# Editing a nanobody against a flavoprotein-like C-terminal domain

The target was a fumarate reductase/succinate dehydrogenase flavoprotein-like C-terminal domain-containing protein from Thermodesulfobacteriota, possibly represented here by a single domain.

Target sequence: MNLKQVKAEKHRIYAPVKRSQGVEWKELECGIAKVMQDYCGDTKTEELMKIGLQYLAEIKTGEADTLYARNPHELMRALEALDILTCAEMVIHACRARKAGNRWLFFERLDYPEDDPPAWRKWITVKQIGDRVVTGDLALDFYGSLPDNYAAHNK

The site lay largely on loops and mixed charged with hydrophobic side chains. The binder was a 121-residue nanobody (VHH), whose framework carries three variable loops, CDR1 to CDR3.

Starting binder: QVQLVESGGGLVQAGGSLRLSCTASGYDGTFRTMAWYRQAPGKERELVAAINYKGITYYADSVKGRFTISRDNTKNTVSLQMDSLKPEDTAVYYCNARTRDYEDRILYQFWGQGTQVTVSS

A model of the two together, with the target as the first chain:
Amino acid sequence: MNLKQVKAEKHRIYAPVKRSQGVEWKELECGIAKVMQDYCGDTKTEELMKIGLQYLAEIKTGEADTLYARNPHELMRALEALDILTCAEMVIHACRARKAGNRWLFFERLDYPEDDPPAWRKWITVKQIGDRVVTGDLALDFYGSLPDNYAAHNK
Amino acid sequence: QVQLVESGGGLVQAGGSLRLSCTASGYDGTFRTMAWYRQAPGKERELVAAINYKGITYYADSVKGRFTISRDNTKNTVSLQMDSLKPEDTAVYYCNARTRDYEDRILYQFWGQGTQVTVSS
Repeated sequence: MNLKQVKAEKHRIYAPVKRSQGVEWKELECGIAKVMQDYCGDTKTEELMKIGLQYLAEIKTGEADTLYARNPHELMRALEALDILTCAEMVIHACRARKAGNRWLFFERLDYPEDDPPAWRKWITVKQIGDRVVTGDLALDFYGSLPDNYAAHNK
Repeated sequence: QVQLVESGGGLVQAGGSLRLSCTASGYDGTFRTMAWYRQAPGKERELVAAINYKGITYYADSVKGRFTISRDNTKNTVSLQMDSLKPEDTAVYYCNARTRDYEDRILYQFWGQGTQVTVSS
């Protein structure tokens, strides 16, 4: 990490203590949780999850930039809330990338109901590159075949 | 034992309507999701429409605007109103219901035996 990156990160980290009013960390966390419950919760469809991403983007630009902290404890909670916002965005992208259900992982989408077809027996990877979230695939590594392993462990 | 019983299938002319109904017995809770699938000869079974316990719906593109799914949670009944029927809607229609077992962390699903829908030209 070069000096320019260190200065930018310090500015981001300390921005909440430079404000005298704004959004409290609890308000931000509650807003994120509501979005996740409504748009990436028990019911998942491509349409709902896209709306969830739109609301998270609105939180990011309209609320997160006004986050304030009165003391070091609140600053730490505020920074945690920003990390939760990033994680929520990544979770929605991961759910959108998996276009199948999996009965053993307790994952389902209303718009893709087939449980664990062979093409979807893989990890979904998620990375943040700059301001973008990028998804990809990673093959499963097993001793022996997947059916044999599951048969040995299912009751 | 959970049993799904379908009704309302039959023969109808193109442009006509049918209403399918499916009632679950042997289950004293509310299913998380109820759905209709169909399978035409020589084709894979496909999802037609689904509705969850909150009333949120999904429709396959081929039936959007023509079919309406609804459910009655107190009776564990799901219905499919099929309007503007086309010959390509001809298939065996299957009722499907899904629930969760939070202790075992498993999704369970149940199928009806199917009902034939035939749409003639």

Numbering runs sequentially along each chain rather than following an antibody scheme. Every structure was predicted and every effect computed by comparing modelled interfaces; nothing was measured.

At the start, the binder's CDR3 lay against target R103, W104, F106 and E108, while its CDR1 and CDR2 reached target D42, T43 and L110. Binder framework residues Y37 and L47 rested on target P113. Each step was made on the running best and compared with it.

## Step 1: L107F

According to the prediction, L107F made the binder better at holding the target. In CDR3, binder L107 had packed against target R103, F106 and E108. Phenylalanine kept those neighbours, reached the target's own F107 and formed a backbone-to-backbone hydrogen bond with target R103.

The larger ring may have covered this surface more fully, though new links from binder Y37 and R45 to target E114 could also have helped. L107F was carried forward.

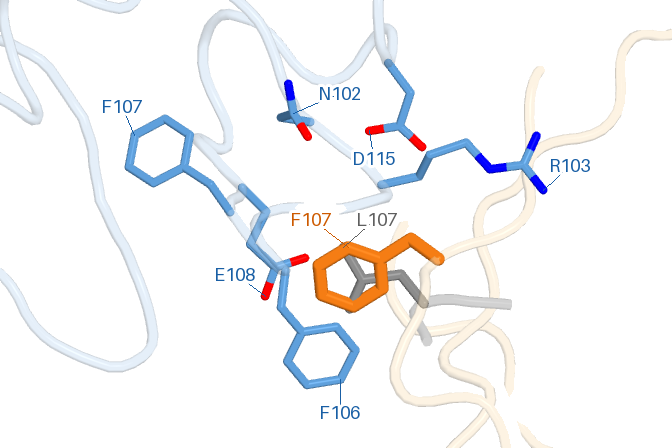
L107F, with the old side chain in gray, the new one in orange and target residues including R103, F106, F107 and E108 in blue. The close-ups each come from a single predicted structure, whose polar contacts are dashed; the text goes by what most predictions agree on, which may be fewer bonds.

## Step 2: I106E

With I106E, predicted binding held about steady versus the running best. Binder I106, in CDR3, had rested against target R103 and W104, and glutamate exchanged that packing for a salt bridge to R103. The binder's framework also lost its links to target E114. The new charge pair may have roughly offset these losses. The edit was not kept.

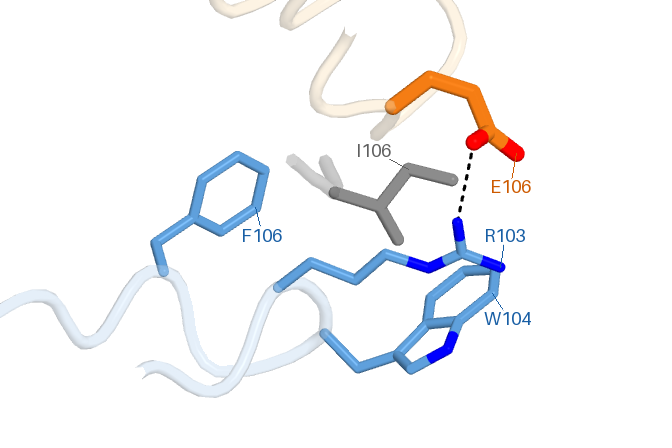
I106E beside target R103, W104 and F106.

## Step 3: K54R

Against the running best, K54R likely lost on binding, as modelled. Binder K54, in CDR2, had formed a salt bridge with target D42, whereas arginine only grazed target D42 and T43. Conserving a charge does not guarantee conserving its pairing, and the missing bridge probably explained the loss in this design. Lysine stayed.

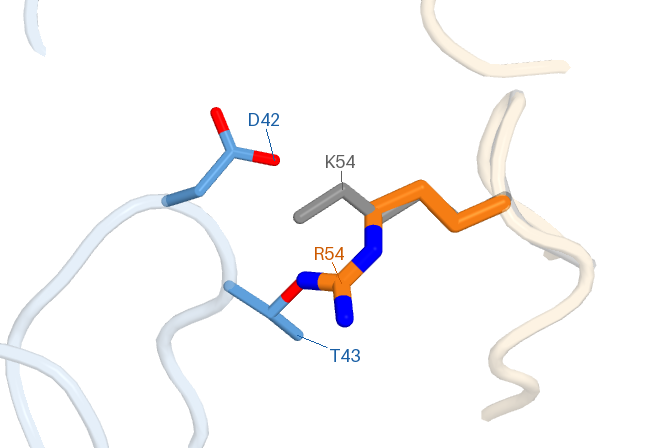
K54R beside target D42 and T43.

## Step 4: Y58W and Y108W

Introducing Y58W and Y108W was predicted to lower binding sharply. Binder Y58, in CDR2, had lain against target L110 and D111, and binder Y108, in CDR3, against target R103. The variant could not be placed reliably, so its contacts were unknown. Tryptophan is bulkier than tyrosine and lacks its hydroxyl, but neither edit could be blamed alone. Both were dropped.

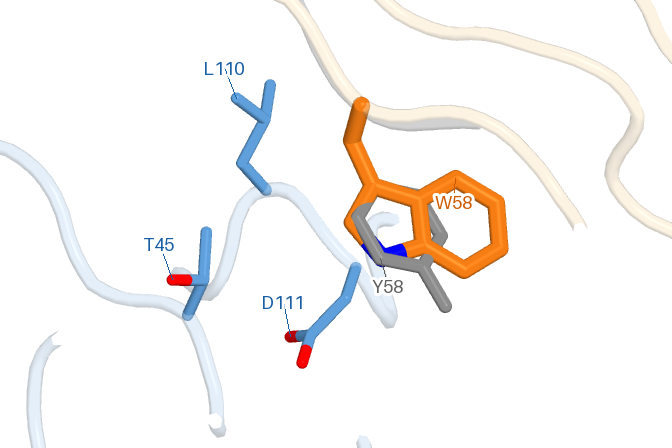
Y58W with target T45, L110 and D111.

## Step 5: Q109H

Per the model, Q109H probably lowered affinity. Binder Q109, in CDR3, had packed against target D115 and hydrogen-bonded to its backbone. Histidine still bonded to D115, but without the packing or the backbone link, and binder Y37 lost its hold on target P113 and E114. A rigid ring may have fitted less readily than glutamine's flexible amide. Glutamine was retained.

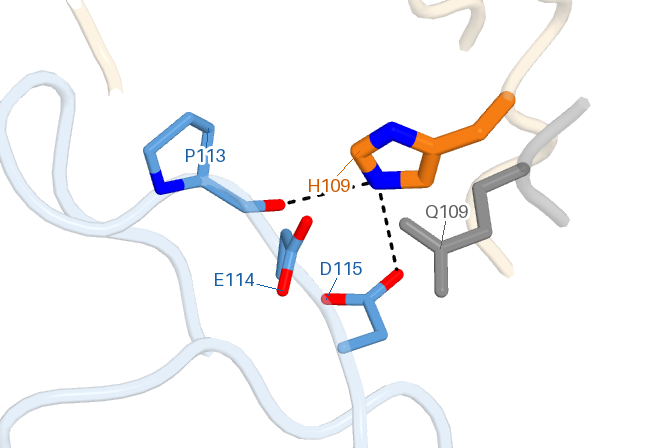
Q109H near target P113, E114 and D115.

## Step 6: T57P

T57P amounted to a predicted improvement. Binder T57, in CDR2, had only brushed target L110, and proline made no lasting contact. However, the pose shifted: binder T33 and L47 settled against target L110, and binder Y37 hydrogen-bonded to its backbone, while framework contacts with target D111 and E114 were lost.

Proline restricts the backbone, so it may have acted indirectly, shaping CDR2 to suit this seating. T57P joined L107F in the running best.

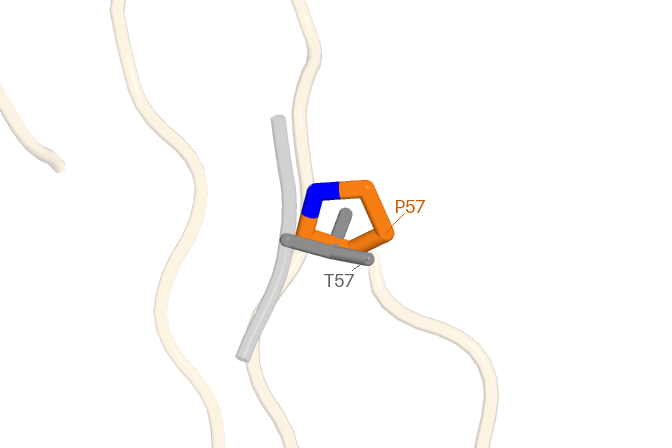
T57P, with the old binder overlaid on the new pose and no target residue near enough to draw.

## Step 7: Y59S and F107W

Y59S with F107W made the binder far worse at holding the target, according to the prediction. Binder Y59, in CDR2, had scarcely reached target E47, and serine found no stable partner. Tryptophan at binder position 107 still met target R103 and E108, but lost target F106, F107 and the backbone bond to R103. The newly gained contacts around target L110 also disappeared.

An oversized ring was a plausible cause, although the serine's share could not be separated out. Neither edit was kept.

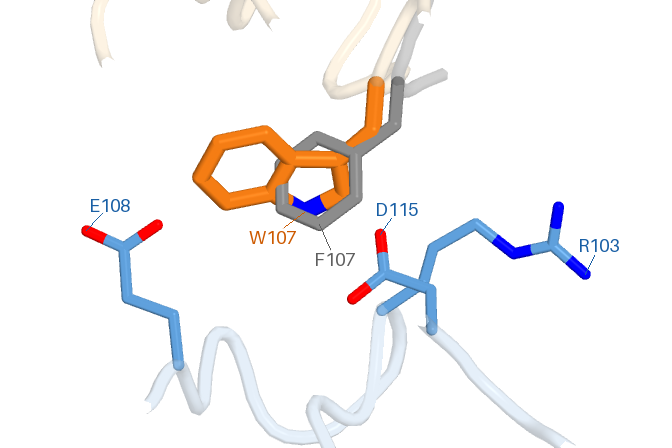
F107W near target R103, E108 and D115, with the old binder overlaid on the new pose.

## Step 8: I106E on the proline-containing design

With I106E, predicted binding deteriorated versus the running best. Glutamate again traded packing against target R103 and W104 for a salt bridge to R103. This time the pose moved, and binder T33 and Y37 gave up contacts with target L110.

An edit that had been neutral thus carried a cost, perhaps because this seating depended more on the isoleucine. Binder I106 remained.

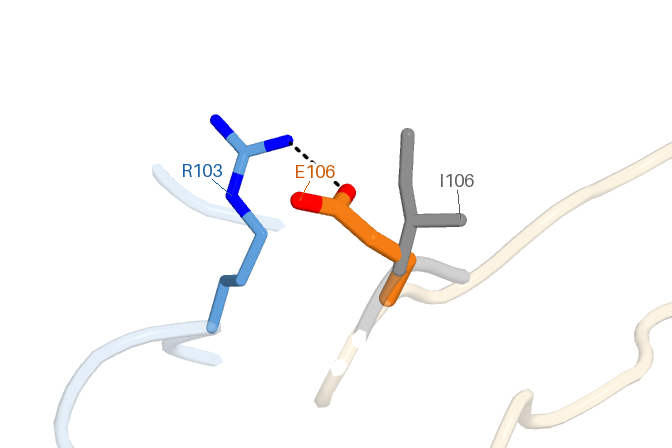
I106E beside target R103, with the old binder overlaid on the new pose.

## Step 9: F107L and Q109K

Against the running best, F107L with Q109K likely lost on modelled binding. Leucine preserved the backbone bond to target R103 but no longer reached target F107. Lysine preserved binder Q109's hydrogen bond to the backbone of target P113 and replaced its hydrogen bond to target D115 with a salt bridge.

Exposed salt bridges often add little, since both partners must shed water. Either that exchange or the reduced packing could have been responsible, and both edits were discarded.

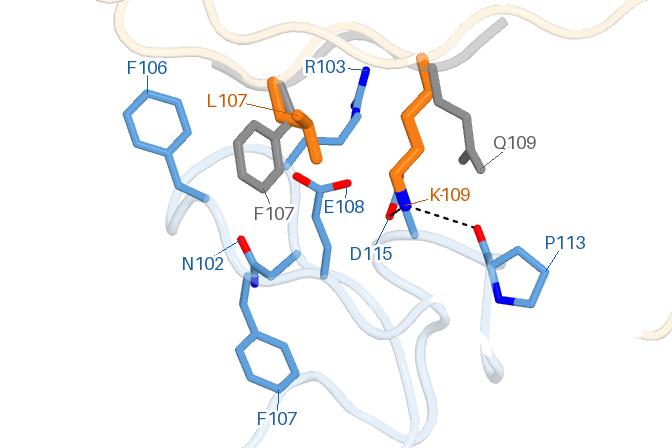
F107L and Q109K among target residues including R103, F107, P113 and D115.

## Step 10: T33R

Introducing T33R lowered predicted binding by a wide margin. Binder T33, in CDR1, had sat against target L110, and the variant had no dependable pose. A long, charged side chain probably could not substitute for a compact one beside that leucine, even with acidic target residues nearby. Threonine stayed.

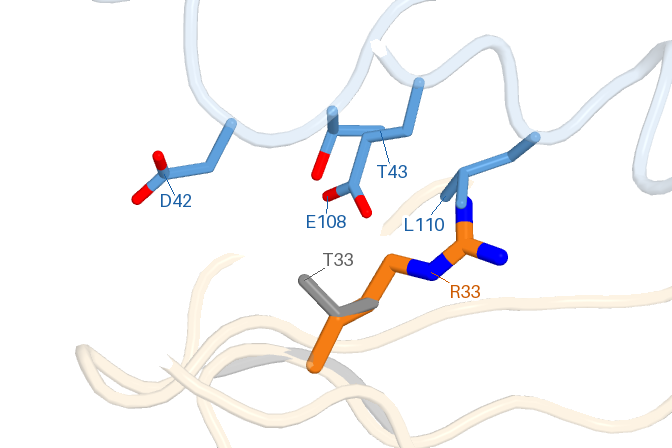
T33R overlaid on the earlier design's pose, with target D42, T43, E108 and L110.

## Step 11: K54R and F107Q

Per the model, K54R with F107Q probably boosted affinity. In this running best, binder K54 only skimmed target Q37, and arginine restored a salt bridge to target D42, the reverse of its effect in step 3. Glutamine at binder position 107 gave up some packing but kept the backbone bond to target R103 and added hydrogen bonds to the backbones of target N102 and F107. Binder R100 and Y102 also gained contacts with target F106.

An amide can both donate and accept hydrogen bonds, which may have suited this exposed backbone. Neither edit could be credited alone, and both were carried forward.

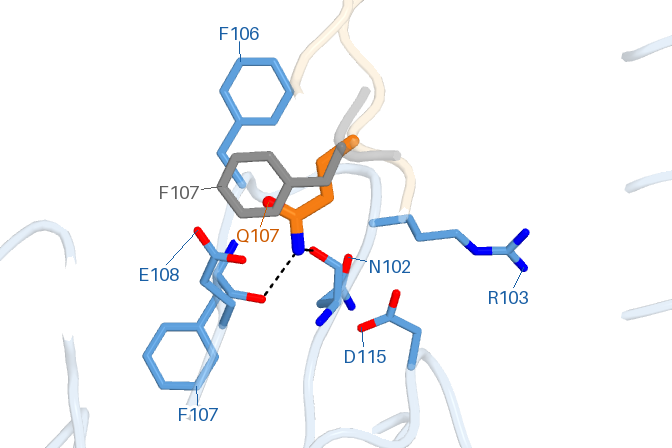
F107Q among target residues including N102, R103, F106 and F107.

## Step 12: R100L and Q107R

R100L with Q107R amounted to a predicted setback. Binder R100, in CDR3, had lain against target F106, bonded to its backbone and paired with target E108. Leucine merely brushed F106. Arginine at binder position 107 found the backbone of target F106, but the bonds to target N102, R103 and F107 were gone.

The new arginine apparently could not make up for the polar network lost at both positions. The pair was dropped.

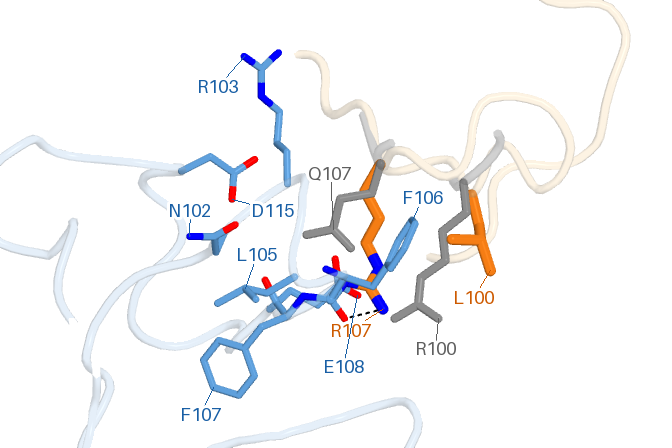
Q107R and R100L with target residues including N102, R103, F106, F107 and E108.

## Step 13: T33L and Y58D

According to the prediction, T33L with Y58D left the binder much less able to hold the target. Binder T33 had rested on target L110, while binder Y58 by now lay across target T43, T45 and L48 and hydrogen-bonded to target E47. No trustworthy pose emerged.

Aspartate removed an aromatic surface and may have been repelled by target E47, while leucine may have crowded target L110. Their effects could not be separated, and neither was kept.

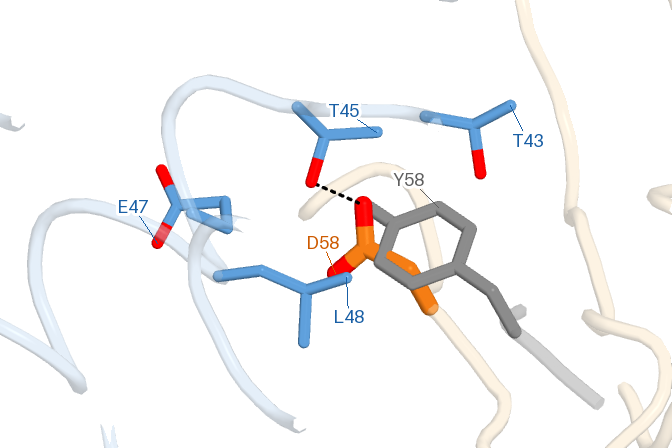
Y58D with target T43, T45, E47 and L48.

## Step 14: D101S and R105L

With D101S and R105L, computed binding stayed roughly level with the running best. Both CDR3 positions were peripheral: binder residue 101 grazed target F106, and binder residue 105 grazed target W104 and F106, before and after. Their charges seemed to matter little, at least when removed together. The running best was unchanged.

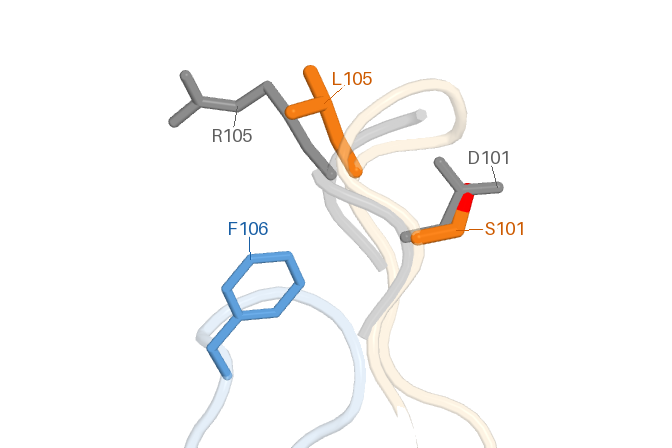
R105L and D101S near target F106.

## Step 15: I106H

Against the running best, I106H likely lost heavily on predicted binding. Where binder I106 had packed against target R103 and W104, histidine held no consistent contact. The pose shifted, and binder T33 and Y37 lost contacts with target L110, as in step 8.

Histidine supplied neither isoleucine's packing nor glutamate's salt bridge, which may explain the larger penalty. Isoleucine was retained.

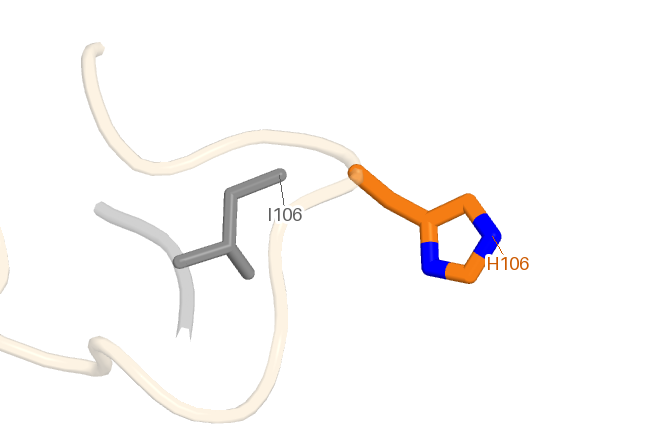
I106H, with the old binder overlaid on the new pose and no target residue within drawing distance.

## Step 16: R54Q

Introducing R54Q was predicted to weaken binding greatly. Binder R54 had paired with target D42, whereas neutral glutamine hardly reached target T43. Binder Y37 and L47 also lost contacts with target L110, and new hydrogen bonds from binder N52 and Y53 evidently did not compensate.

Together with step 3, this suggested that the value of the position lay in actually forming the bridge. Arginine stayed.

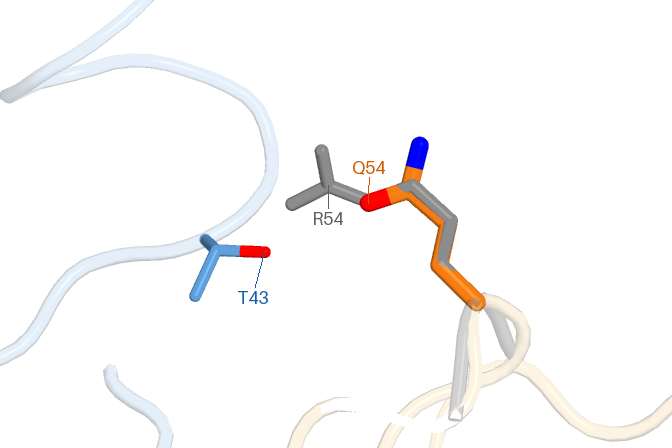
R54Q beside target T43, with the old binder overlaid on the new pose.

## Step 17: R100Y

Per the model, R100Y probably lowered affinity a great deal. Tyrosine still lay against target F106, but lacked binder R100's hydrogen bond to that residue's backbone and its salt bridge to target E108. Binder Y102 also left target F106. Packing alone appeared insufficient here, consistent with step 12, and the edit was dropped.

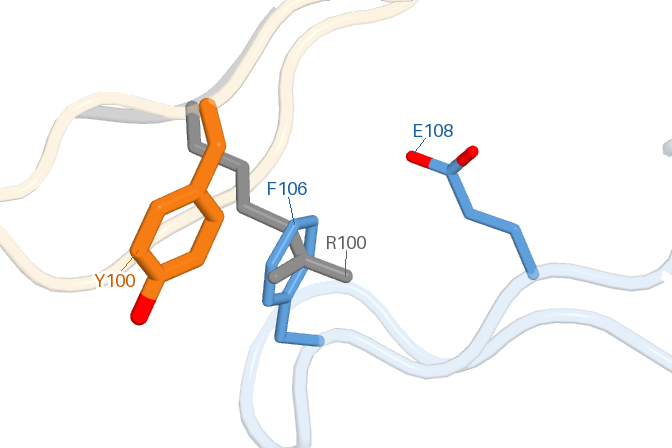
R100Y beside target F106 and E108.

## The resulting design

The overall best was the design from step 11, which differed from the start by K54R, T57P and L107Q. It was predicted to bind far better than the starting nanobody, although its modelled interface carried only moderate confidence.

Final binder: QVQLVESGGGLVQAGGSLRLSCTASGYDGTFRTMAWYRQAPGKERELVAAINYRGIPYYADSVKGRFTISRDNTKNTVSLQMDSLKPEDTAVYYCNARTRDYEDRIQYQFWGQGTQVTVSS

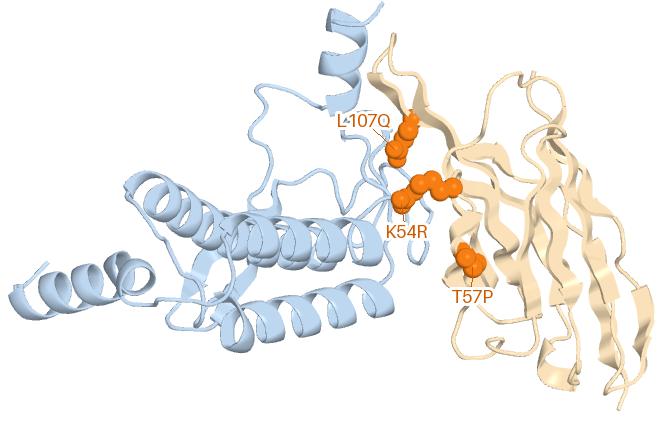
The whole final complex, with the target in pale blue, the binder in pale orange and side chains that differ from the start as orange spheres.

## What this target wants from a binder

In CDR3, the predictions favored packing combined with hydrogen bonds to the target's backbone. That meant arginine at binder position 100 for target F106 and E108, and hydrophobic isoleucine at 106 for target R103 and W104. At binder position 107, phenylalanine outperformed leucine, and glutamine served in the best design alongside K54R. Glutamine at binder position 109 suited target P113 and D115.

Elsewhere, the predictions favored a positive side chain at binder position 54 that reached target D42, proline at 57, and tyrosine at 58 beside target T43, T45, E47 and L48. A compact threonine at binder position 33 joined framework Y37 and L47 around target L110.

They disfavored arginine at binder position 33, loss of the positive charge at 54 or 100, and histidine at 106 or 109, while glutamate at 106 was neutral at best. Tryptophan at 58, 107 or 108 and aspartate at 58 also deserved caution, though each was tried only in a pair. Binder positions 101 and 105 appeared the most tolerant of change.